# Side-chain swaps in a nanobody against a bacterial isomerase

The target is bacterial 5-carboxymethyl-2-hydroxymuconate isomerase.

Target sequence: MPHIIVEYTDHLNVDIEKLTIELHHTLCHQPTVTAQAVKTRALPVKATVVGEGKDHDKMIHICLKLLPGRDDNLRKAMAQALCDTARKIAMDEHITISVETAELHAPSYIK

Starting nanobody, numbered sequentially along the chain: QVQLVESGGGLVQAGGSLRLSCAASGNGFRYPSYGWYRQTPGSQRELVATISLFDGSDAGNTNYVDSVKGRFTISGDNAKNTVYLQMSSLKPEDTAVYYCNLLFLRKGTRELNDYWGQGTQVTVSS

Co-folded model of the target and the binder:
């Protein structure tokens, strides 16, 4: 039951709908992923400070939440694919892009 | 209904090249994302390469698994709803049935669509 959660500096010059859909499709192609189980959303953040806090410094941060059972190589490959997709869409050097994976607690994850 | 038709498979000697094609019937594909997969008997399908064809005019967003980087190239022609897999420097380990997958949204909806072709055999002799 993968979740893709995108937090981004509000008012980026980036097509957020395109970013959201392309991240969704990117994950759907990955091994062990059932497309119907993927949920993807993007959240604007009103206030961000990135690095030294310069006016142009903006961010996109992606958290991929996964149930347990995938090894580190697969998790890294998934995160790398999402990062590569985001970089192709957000081709602004002032946007810091990062991806992490997080683990859902299987006994308490209710769907 | 969408149909995917793969072609271009066959028998080739190691070091050789093949070009696979995947043609999709239909229209109204928003954010199409194609994947080439391969499968050997007794194994699960594995991803080979993907291409996302942005709004029909973009060069696309491509990704490859490490085992084919530098040898395989995925490309697309939005006007023909077709993607290609150019395979070079083929190895016996590349022997498999190759399948095309298409993910897309229907125009006017957010409903995800997921379609597979029937596959084309690639055999690389040593």
């Amino acid at each position: 039951m993968p979740h893709i959660i995108v937090e981004y500096t509000d008012h980026l010059n980036v097509d957020i709908e395109k970013l959201t859909i392309e991240l969704h499709h990117t994950l759907c192609h990955q091994p062990t992923v059932t497309a119907q189980a993927v949920k993807t959303r993007a959240l604007p953040v009103k206030a961000t400070v990135v690095g030294e806090g310069k006016d142009h410094d903006k961010m996109i941060h992606i958290c991929l939440k996964l149930l347990p059972g995938r090894d580190d190589n697969l998790r890294k490959a998934m995160a790398q694919a999402l990062c590569d997709t985001a970089r192709k869409i957000a081709m602004d050097e002032h946007i810091t892009i990062s991806v992490e994976t997080a683990e859902l607690h299987a006994p308490s994850y209710i769907k | 209904q969408v149909q995917l038709v793969e072609s271009g498979g066959g028998l080739v000697q190691a070091g050789g090249s093949l070009r696979l094609s995947c043609a999709a019937s239909g229209n109204g594909f928003r954010y199409p994302s194609y994947g080439w997969y391969r499968q050997t008997p007794g194994s699960q399908r594995e991803l080979v390469a993907t291409i996302s064809l942005f709004d029909g005019s973009d060069a696309g967003n491509t990704n490859y698994v490490d085992s084919v980087k530098g040898r395989f190239t995925i490309s697309g022609d939005n006007a023909k709803n077709t993607v290609y897999l150019q395979m070079s420097s083929l190895k016996p380990e590349d022997t498999a049935v190759y399948y095309c997958n298409l993910l897309f949204l229907r125009k006017g909806t957010r409903e995800l669509n997921d379609y597979w072709g029937q596959g084309t055999q690639v055999t690389v002799s040593s």

All structures and binding effects described here come from computation, not from measurement.

## Variant 1: p.Tyr31Leu + p.Thr50Tyr

Summary for p.Tyr31Leu + p.Thr50Tyr: a predicted setback. In the nanobody's CDR1, Tyr31 rests against target Lys18 and Ile21 and makes a backbone hydrogen bond to His25. The smaller leucine keeps only the Ile21 contact. In CDR2, position 50 lies against target His29 as either residue, while framework Tyr37 loses its hydrogen bond to the His29 backbone. Neither swap can yet be blamed alone, and the starting sequence remains the working design.

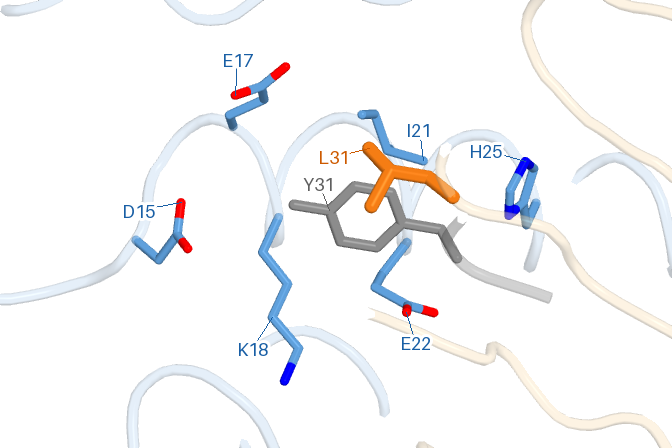
The p.Tyr31Leu swap, with the old side chain gray, the new one orange, and target residues including Lys18, Ile21 and His25 blue. The close-ups each come from a single predicted structure, whose polar contacts are dashed; the text goes by what most predictions agree on, which may be fewer bonds.

## Variant 2: p.Phe104His

Once p.Phe104His is introduced, the predicted interaction with the target weakens. Phe104, in CDR3, only grazes target His25, and histidine makes no lasting contact, although framework Asn61 gains a hydrogen bond to target Lys88. These contacts do little to explain the loss. The hydrophobic ring may support the loop's own shape, and it stays.

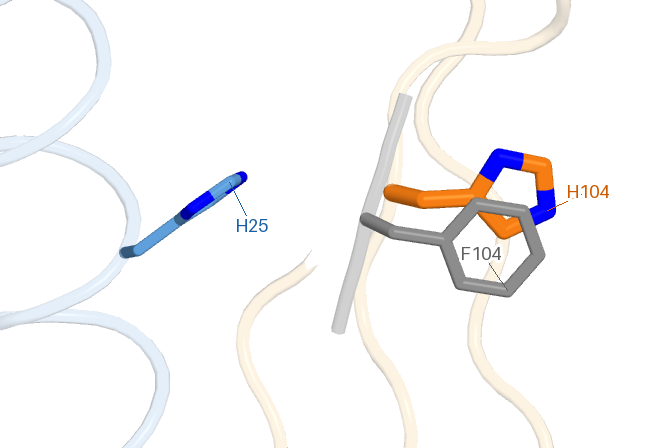
The p.Phe104His swap beside target His25.

## Variant 3: p.Tyr31Leu

With p.Tyr31Leu alone, the nanobody is predicted to bind far less tightly. Where tyrosine engages target Lys18, Ile21 and His25, the leucine variant cannot be placed reliably at all. A broad aromatic ring probably covers this helical surface better than a short, branched chain. Tyr31 is retained.

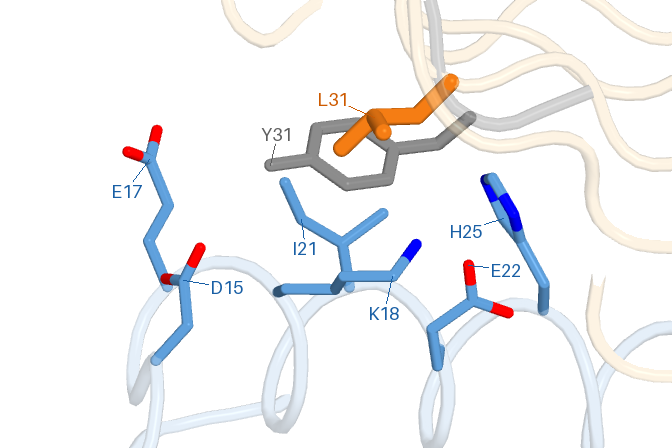
The p.Tyr31Leu swap near target Glu17, Lys18, Ile21 and His25.

## Variant 4: p.Arg110Tyr

The p.Arg110Tyr variant looks, in the prediction, like a better binder than the working design. Arg110, in CDR3, forms a salt bridge with target Glu17. Tyrosine replaces it with a hydrogen bond and also lays its ring against Glu17 and Ile21. Satisfying the carboxylate while covering nonpolar surface seems to be worth more than the charge pair. This becomes the working design.

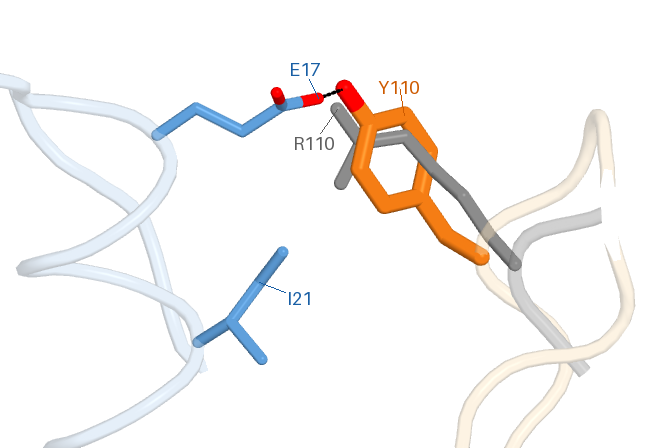
The p.Arg110Tyr swap with target Glu17 and Ile21.

## Variant 5: p.Leu103Glu

Summary for p.Leu103Glu: a large predicted setback. Leu103, in CDR3, nestles against target His25 and His29, whereas glutamate leaves the complex without a dependable arrangement. Histidines can pair with acids, but here their rings seem to favor a nonpolar neighbor, perhaps because stripping water from a carboxylate is costly. The swap is dropped.

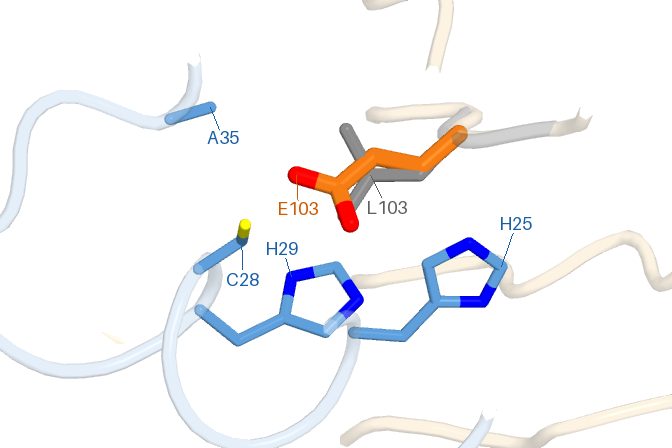
The p.Leu103Glu variant laid onto the earlier pose, with target His25, Cys28, His29 and Ala35.

## Variant 6: p.Thr50Tyr + p.Leu105Gln

Once p.Thr50Tyr + p.Leu105Gln is introduced, the modelled interaction strengthens. Tyr50 sits against target His29, as threonine does. In CDR3, Gln105 preserves leucine's contact with target Ile21 and adds a hydrogen bond to His25, while the nanobody's Leu112 loses its packing with target Ala35. The new bond is a plausible source of the gain, but this pair cannot separate the two swaps. Both enter the working design.

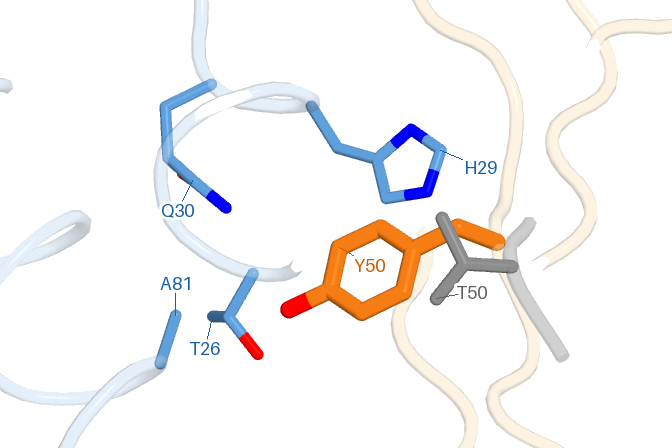
The p.Thr50Tyr swap among target Thr26, His29, Gln30 and Ala81.

## Variant 7: p.Leu112Thr

With p.Leu112Thr, the nanobody is expected to bind less tightly. In the working design, Leu112 of CDR3 leans on target His24. The shorter, more polar threonine merely brushes His24 and His25, suggesting that leucine's nonpolar reach is useful. Leucine stays.

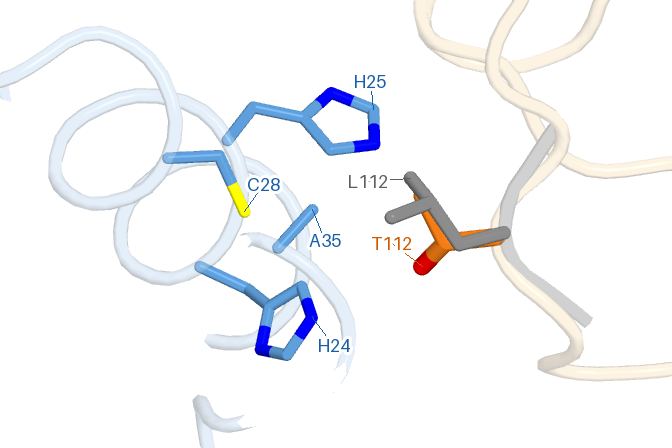
The p.Leu112Thr swap near target His24, His25, Cys28 and Ala35.

## Variant 8: p.Phe104His

The p.Phe104His variant, now built on the updated working design, looks like a far worse binder in the prediction. Both rings only skim target His25, so direct contacts offer no explanation. A second loss with this swap fits the idea that Phe104 supports CDR3 between its contact-making neighbors, Leu103 and Gln105. Phenylalanine is kept.

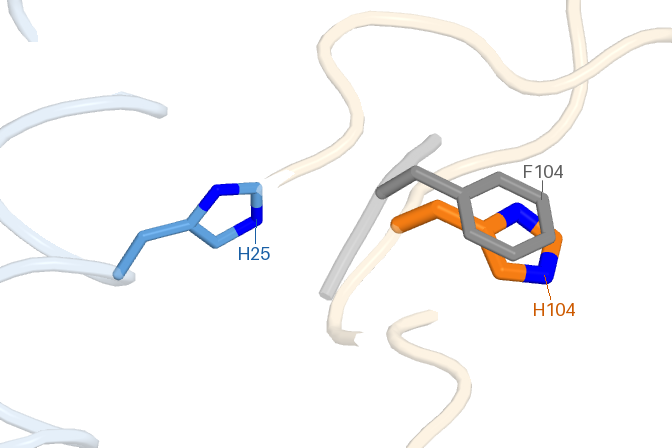
The p.Phe104His swap next to target His25.

## Variant 9: p.Phe54Arg

Summary for p.Phe54Arg: a major predicted setback. Phe54, in CDR2, lies against target Lys18, Glu22 and Ile89. With arginine, no trustworthy binding geometry emerges. Although Glu22 offers an opposite charge, arginine would give up the hydrophobic ring and could bring positive charge close to Lys18. The working design is unchanged.

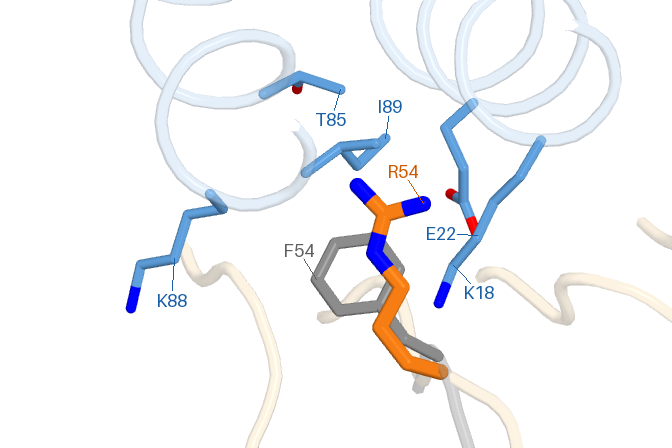
The p.Phe54Arg variant laid onto the earlier pose, with target Lys18, Glu22, Thr85, Lys88 and Ile89.

## Variant 10: p.Phe104His + p.Leu112Thr

Once p.Phe104His + p.Leu112Thr is introduced, the computed interaction weakens sharply. Position 104 still makes only glancing contact with target His25. This time Thr112 packs against target His24, as leucine does, and also hydrogen-bonds to it. Each swap is unfavorable alone, and the extra bond does not rescue the pair, so neither is adopted.

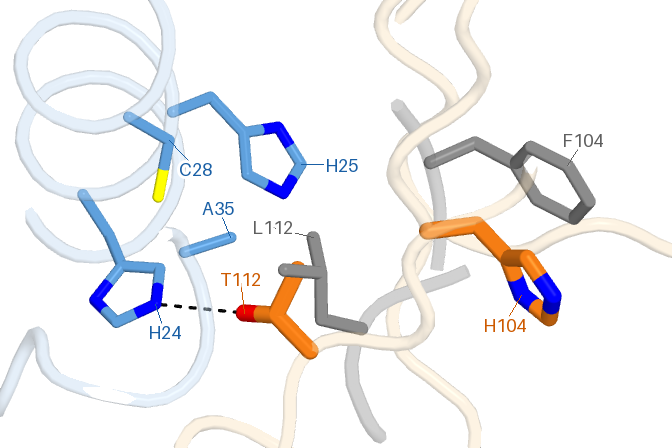
The p.Phe104His + p.Leu112Thr swaps with target His24, His25, Cys28 and Ala35.

## Variant 11: p.Tyr50Thr

With p.Tyr50Thr, the nanobody is predicted to bind more tightly. The restored threonine still rests on target His29. Elsewhere in CDR2, Leu53 gains contacts with target Glu22, Lys88 and Ile89, while Phe54 loses its contact with Lys18. The smaller residue may let the loop settle more favorably.

This reversal also isolates p.Leu105Gln, now the only difference from variant 4, as the helpful swap in variant 6. Its carbon chain can cover target Ile21 while its amide reaches His25. The working design now carries Thr50, Gln105 and Tyr110.

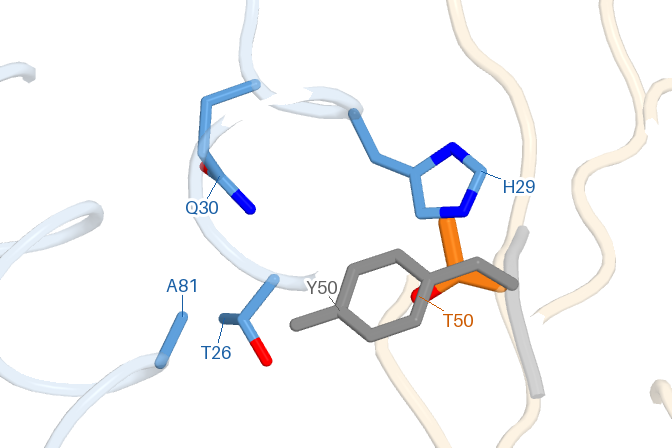
The p.Tyr50Thr swap among target Thr26, His29, Gln30 and Ala81.

## Variant 12: p.Tyr110Arg

The p.Tyr110Arg variant looks like a worse predicted binder than the working design. Arginine recovers the salt bridge to target Glu17 but gives up tyrosine's hydrogen bond and its packing against Glu17 and Ile21. The nanobody's Tyr31 also loses a hydrogen bond to Glu17. The preference seen in variant 4 holds in this new background, and Tyr110 stays.

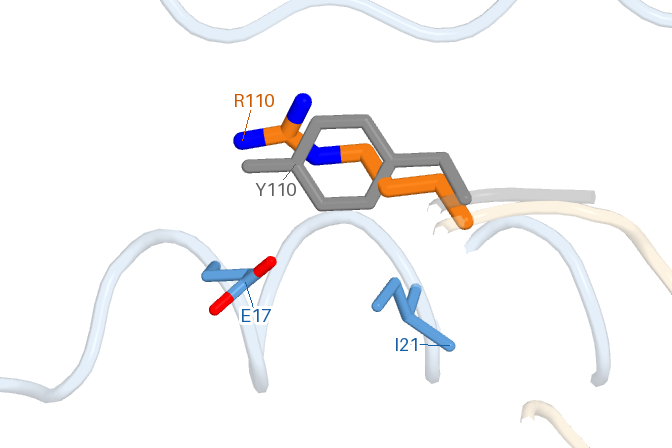
The p.Tyr110Arg swap with target Glu17 and Ile21.

## Variant 13: p.Tyr34Pro

Summary for p.Tyr34Pro: a severe predicted setback. Tyr34, in CDR1, has only marginal contact with target His29, yet the proline variant finds no convincing placement. Proline restricts the backbone and lacks an amide hydrogen, so it may distort the segment that presents neighboring Ser33 to target His25 and His29. The swap is discarded.

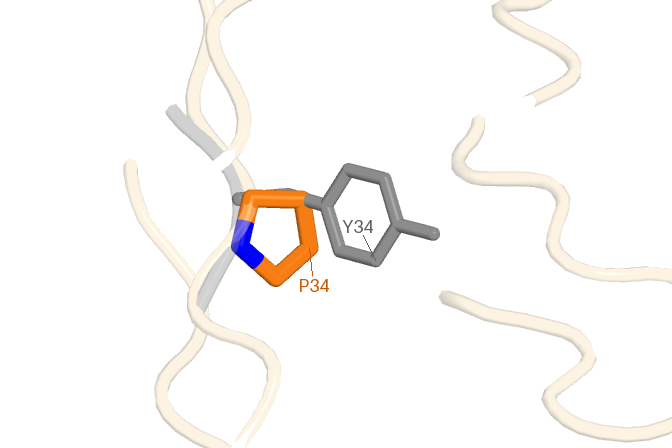
The p.Tyr34Pro variant laid onto the earlier pose, with no target residue close enough to be drawn.

## Variant 14: p.Asp58Thr

Once p.Asp58Thr is introduced, the predicted interaction weakens greatly. Asp58, in CDR2, forms a salt bridge with target Lys88, whereas neutral threonine holds no stable contact. Leu53 also lets go of target Glu22, Lys88 and Ile89, although Phe54 regains Lys18. The charge pair may help hold this loop against the target, and aspartate is retained.

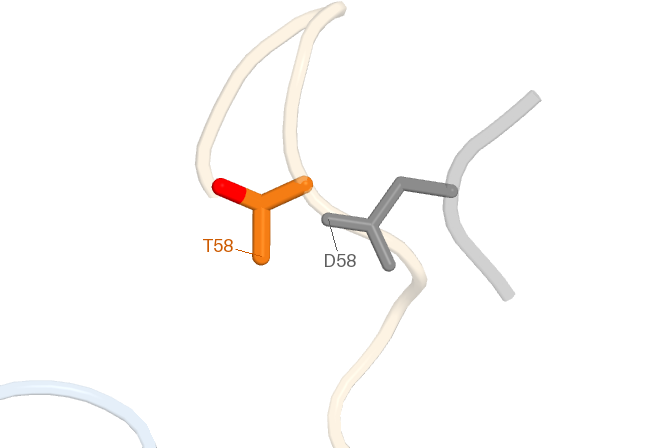
The p.Asp58Thr swap, with the old binder laid onto the new pose and no target residue close enough to be drawn.

## Variant 15: p.Tyr110Trp

With p.Tyr110Trp, the nanobody is expected to bind much less tightly. Tryptophan still covers target Glu17 and Ile21 but lacks tyrosine's hydrogen bond to Glu17. Farther away, Tyr37 gains packing with target His29 and Phe54 with Lys18 and Glu22, while Leu53 loses Glu22, Lys88 and Ile89. An aromatic ring alone appears insufficient: tyrosine's size and hydroxyl probably both matter. Tyr110 remains.

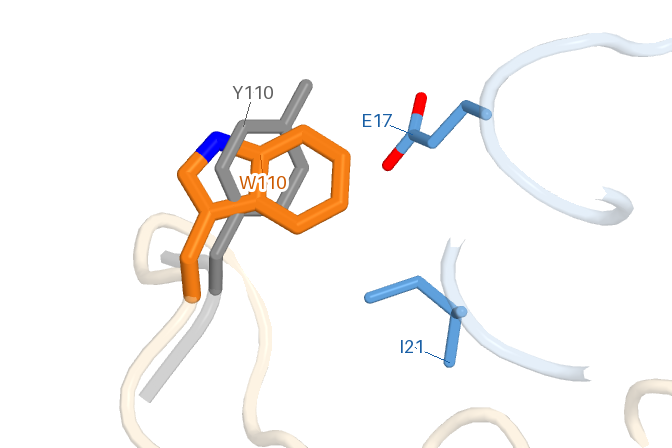
The p.Tyr110Trp swap with target Glu17 and Ile21.

## Variant 16: p.Tyr31Asn + p.Leu112Tyr

The p.Tyr31Asn + p.Leu112Tyr variant looks like a much worse binder in the prediction. Asn31 keeps the contact with target Ile21 and the backbone bond to His25, but loses the Glu17 hydrogen bond and the Lys18 packing. Tyr112 packs against target His24 and His25 and hydrogen-bonds to His25, where leucine now makes only light contact.

The nanobody also shifts on the target. Ser52 gains a hydrogen bond to target His25 and Phe54 meets Lys18 and Ile21, while Leu53 leaves Glu22, Lys88 and Ile89. Losing the ring at 31 fits the harm seen in variant 3, but Tyr112 may contribute too. Neither swap is kept.

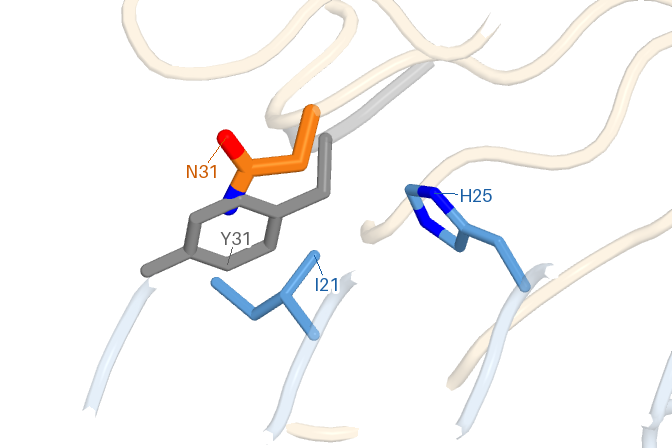
The p.Tyr31Asn swap, with the old binder laid onto the new pose, beside target Ile21 and His25.

## Variant 17: p.Leu103Asn + p.Phe104Thr

Summary for p.Leu103Asn + p.Phe104Thr: a large predicted setback. Leu103 packs against target His25 and His29, and Phe104 grazes His25. With both made polar, the complex has no reliable arrangement. Their effects cannot be separated here, but the result agrees with the earlier losses at each position. Both swaps are dropped.

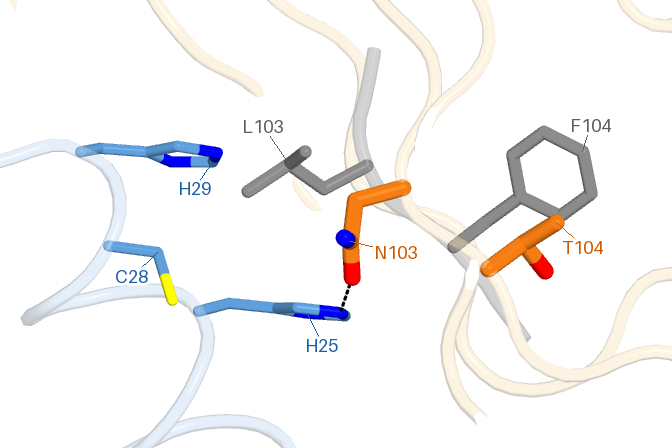
The p.Leu103Asn + p.Phe104Thr swaps near target His25, Cys28 and His29.

## What this target wants from a binder

The best design overall is variant 11, which differs from the start by p.Leu105Gln + p.Arg110Tyr. It is predicted to bind far better than the starting nanobody, and its interface is modelled with confidence.

Final sequence: QVQLVESGGGLVQAGGSLRLSCAASGNGFRYPSYGWYRQTPGSQRELVATISLFDGSDAGNTNYVDSVKGRFTISGDNAKNTVYLQMSSLKPEDTAVYYCNLLFQRKGTYELNDYWGQGTQVTVSS

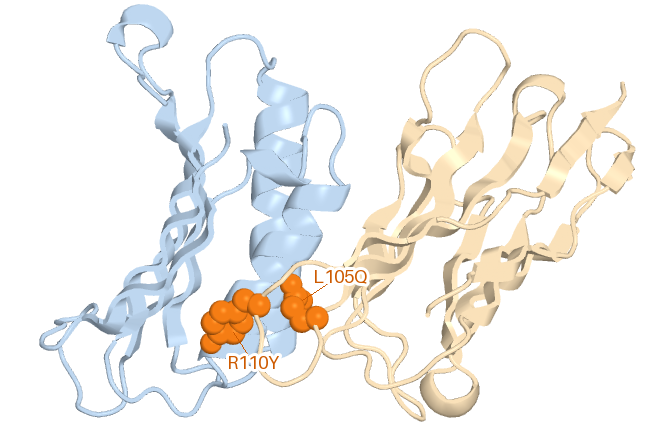
The whole final complex, with the target pale blue, the nanobody pale orange, and the side chains that differ from the start as orange spheres.

Along the target helix from Glu17 to His29, the predictions favor side chains that combine packing with a hydrogen bond. The nanobody's Tyr31 and Tyr110 both bond to target Glu17 and cover Ile21, while Arg30 supplies a salt bridge to Glu17. Gln105 links target Ile21 and His25. Around target His25 and His29, the predictions favor nonpolar Leu103 and compact Thr50, alongside hydrogen bonds to His29 from Ser33 and Tyr37.

Toward target Lys88 and Ile89, they favor an acidic Asp58 and a hydrophobic Phe54, with Leu53 providing packing and Asn61 bonding to target Thr85.

They disfavor smaller residues at nanobody position 31, arginine or tryptophan at 110, polar replacements at 103 and 104, threonine at 58 or 112, arginine at 54 and proline at 34. Phe104 and Tyr34 hardly touch the target, yet the predictions favor keeping both, probably because they support the residues that do.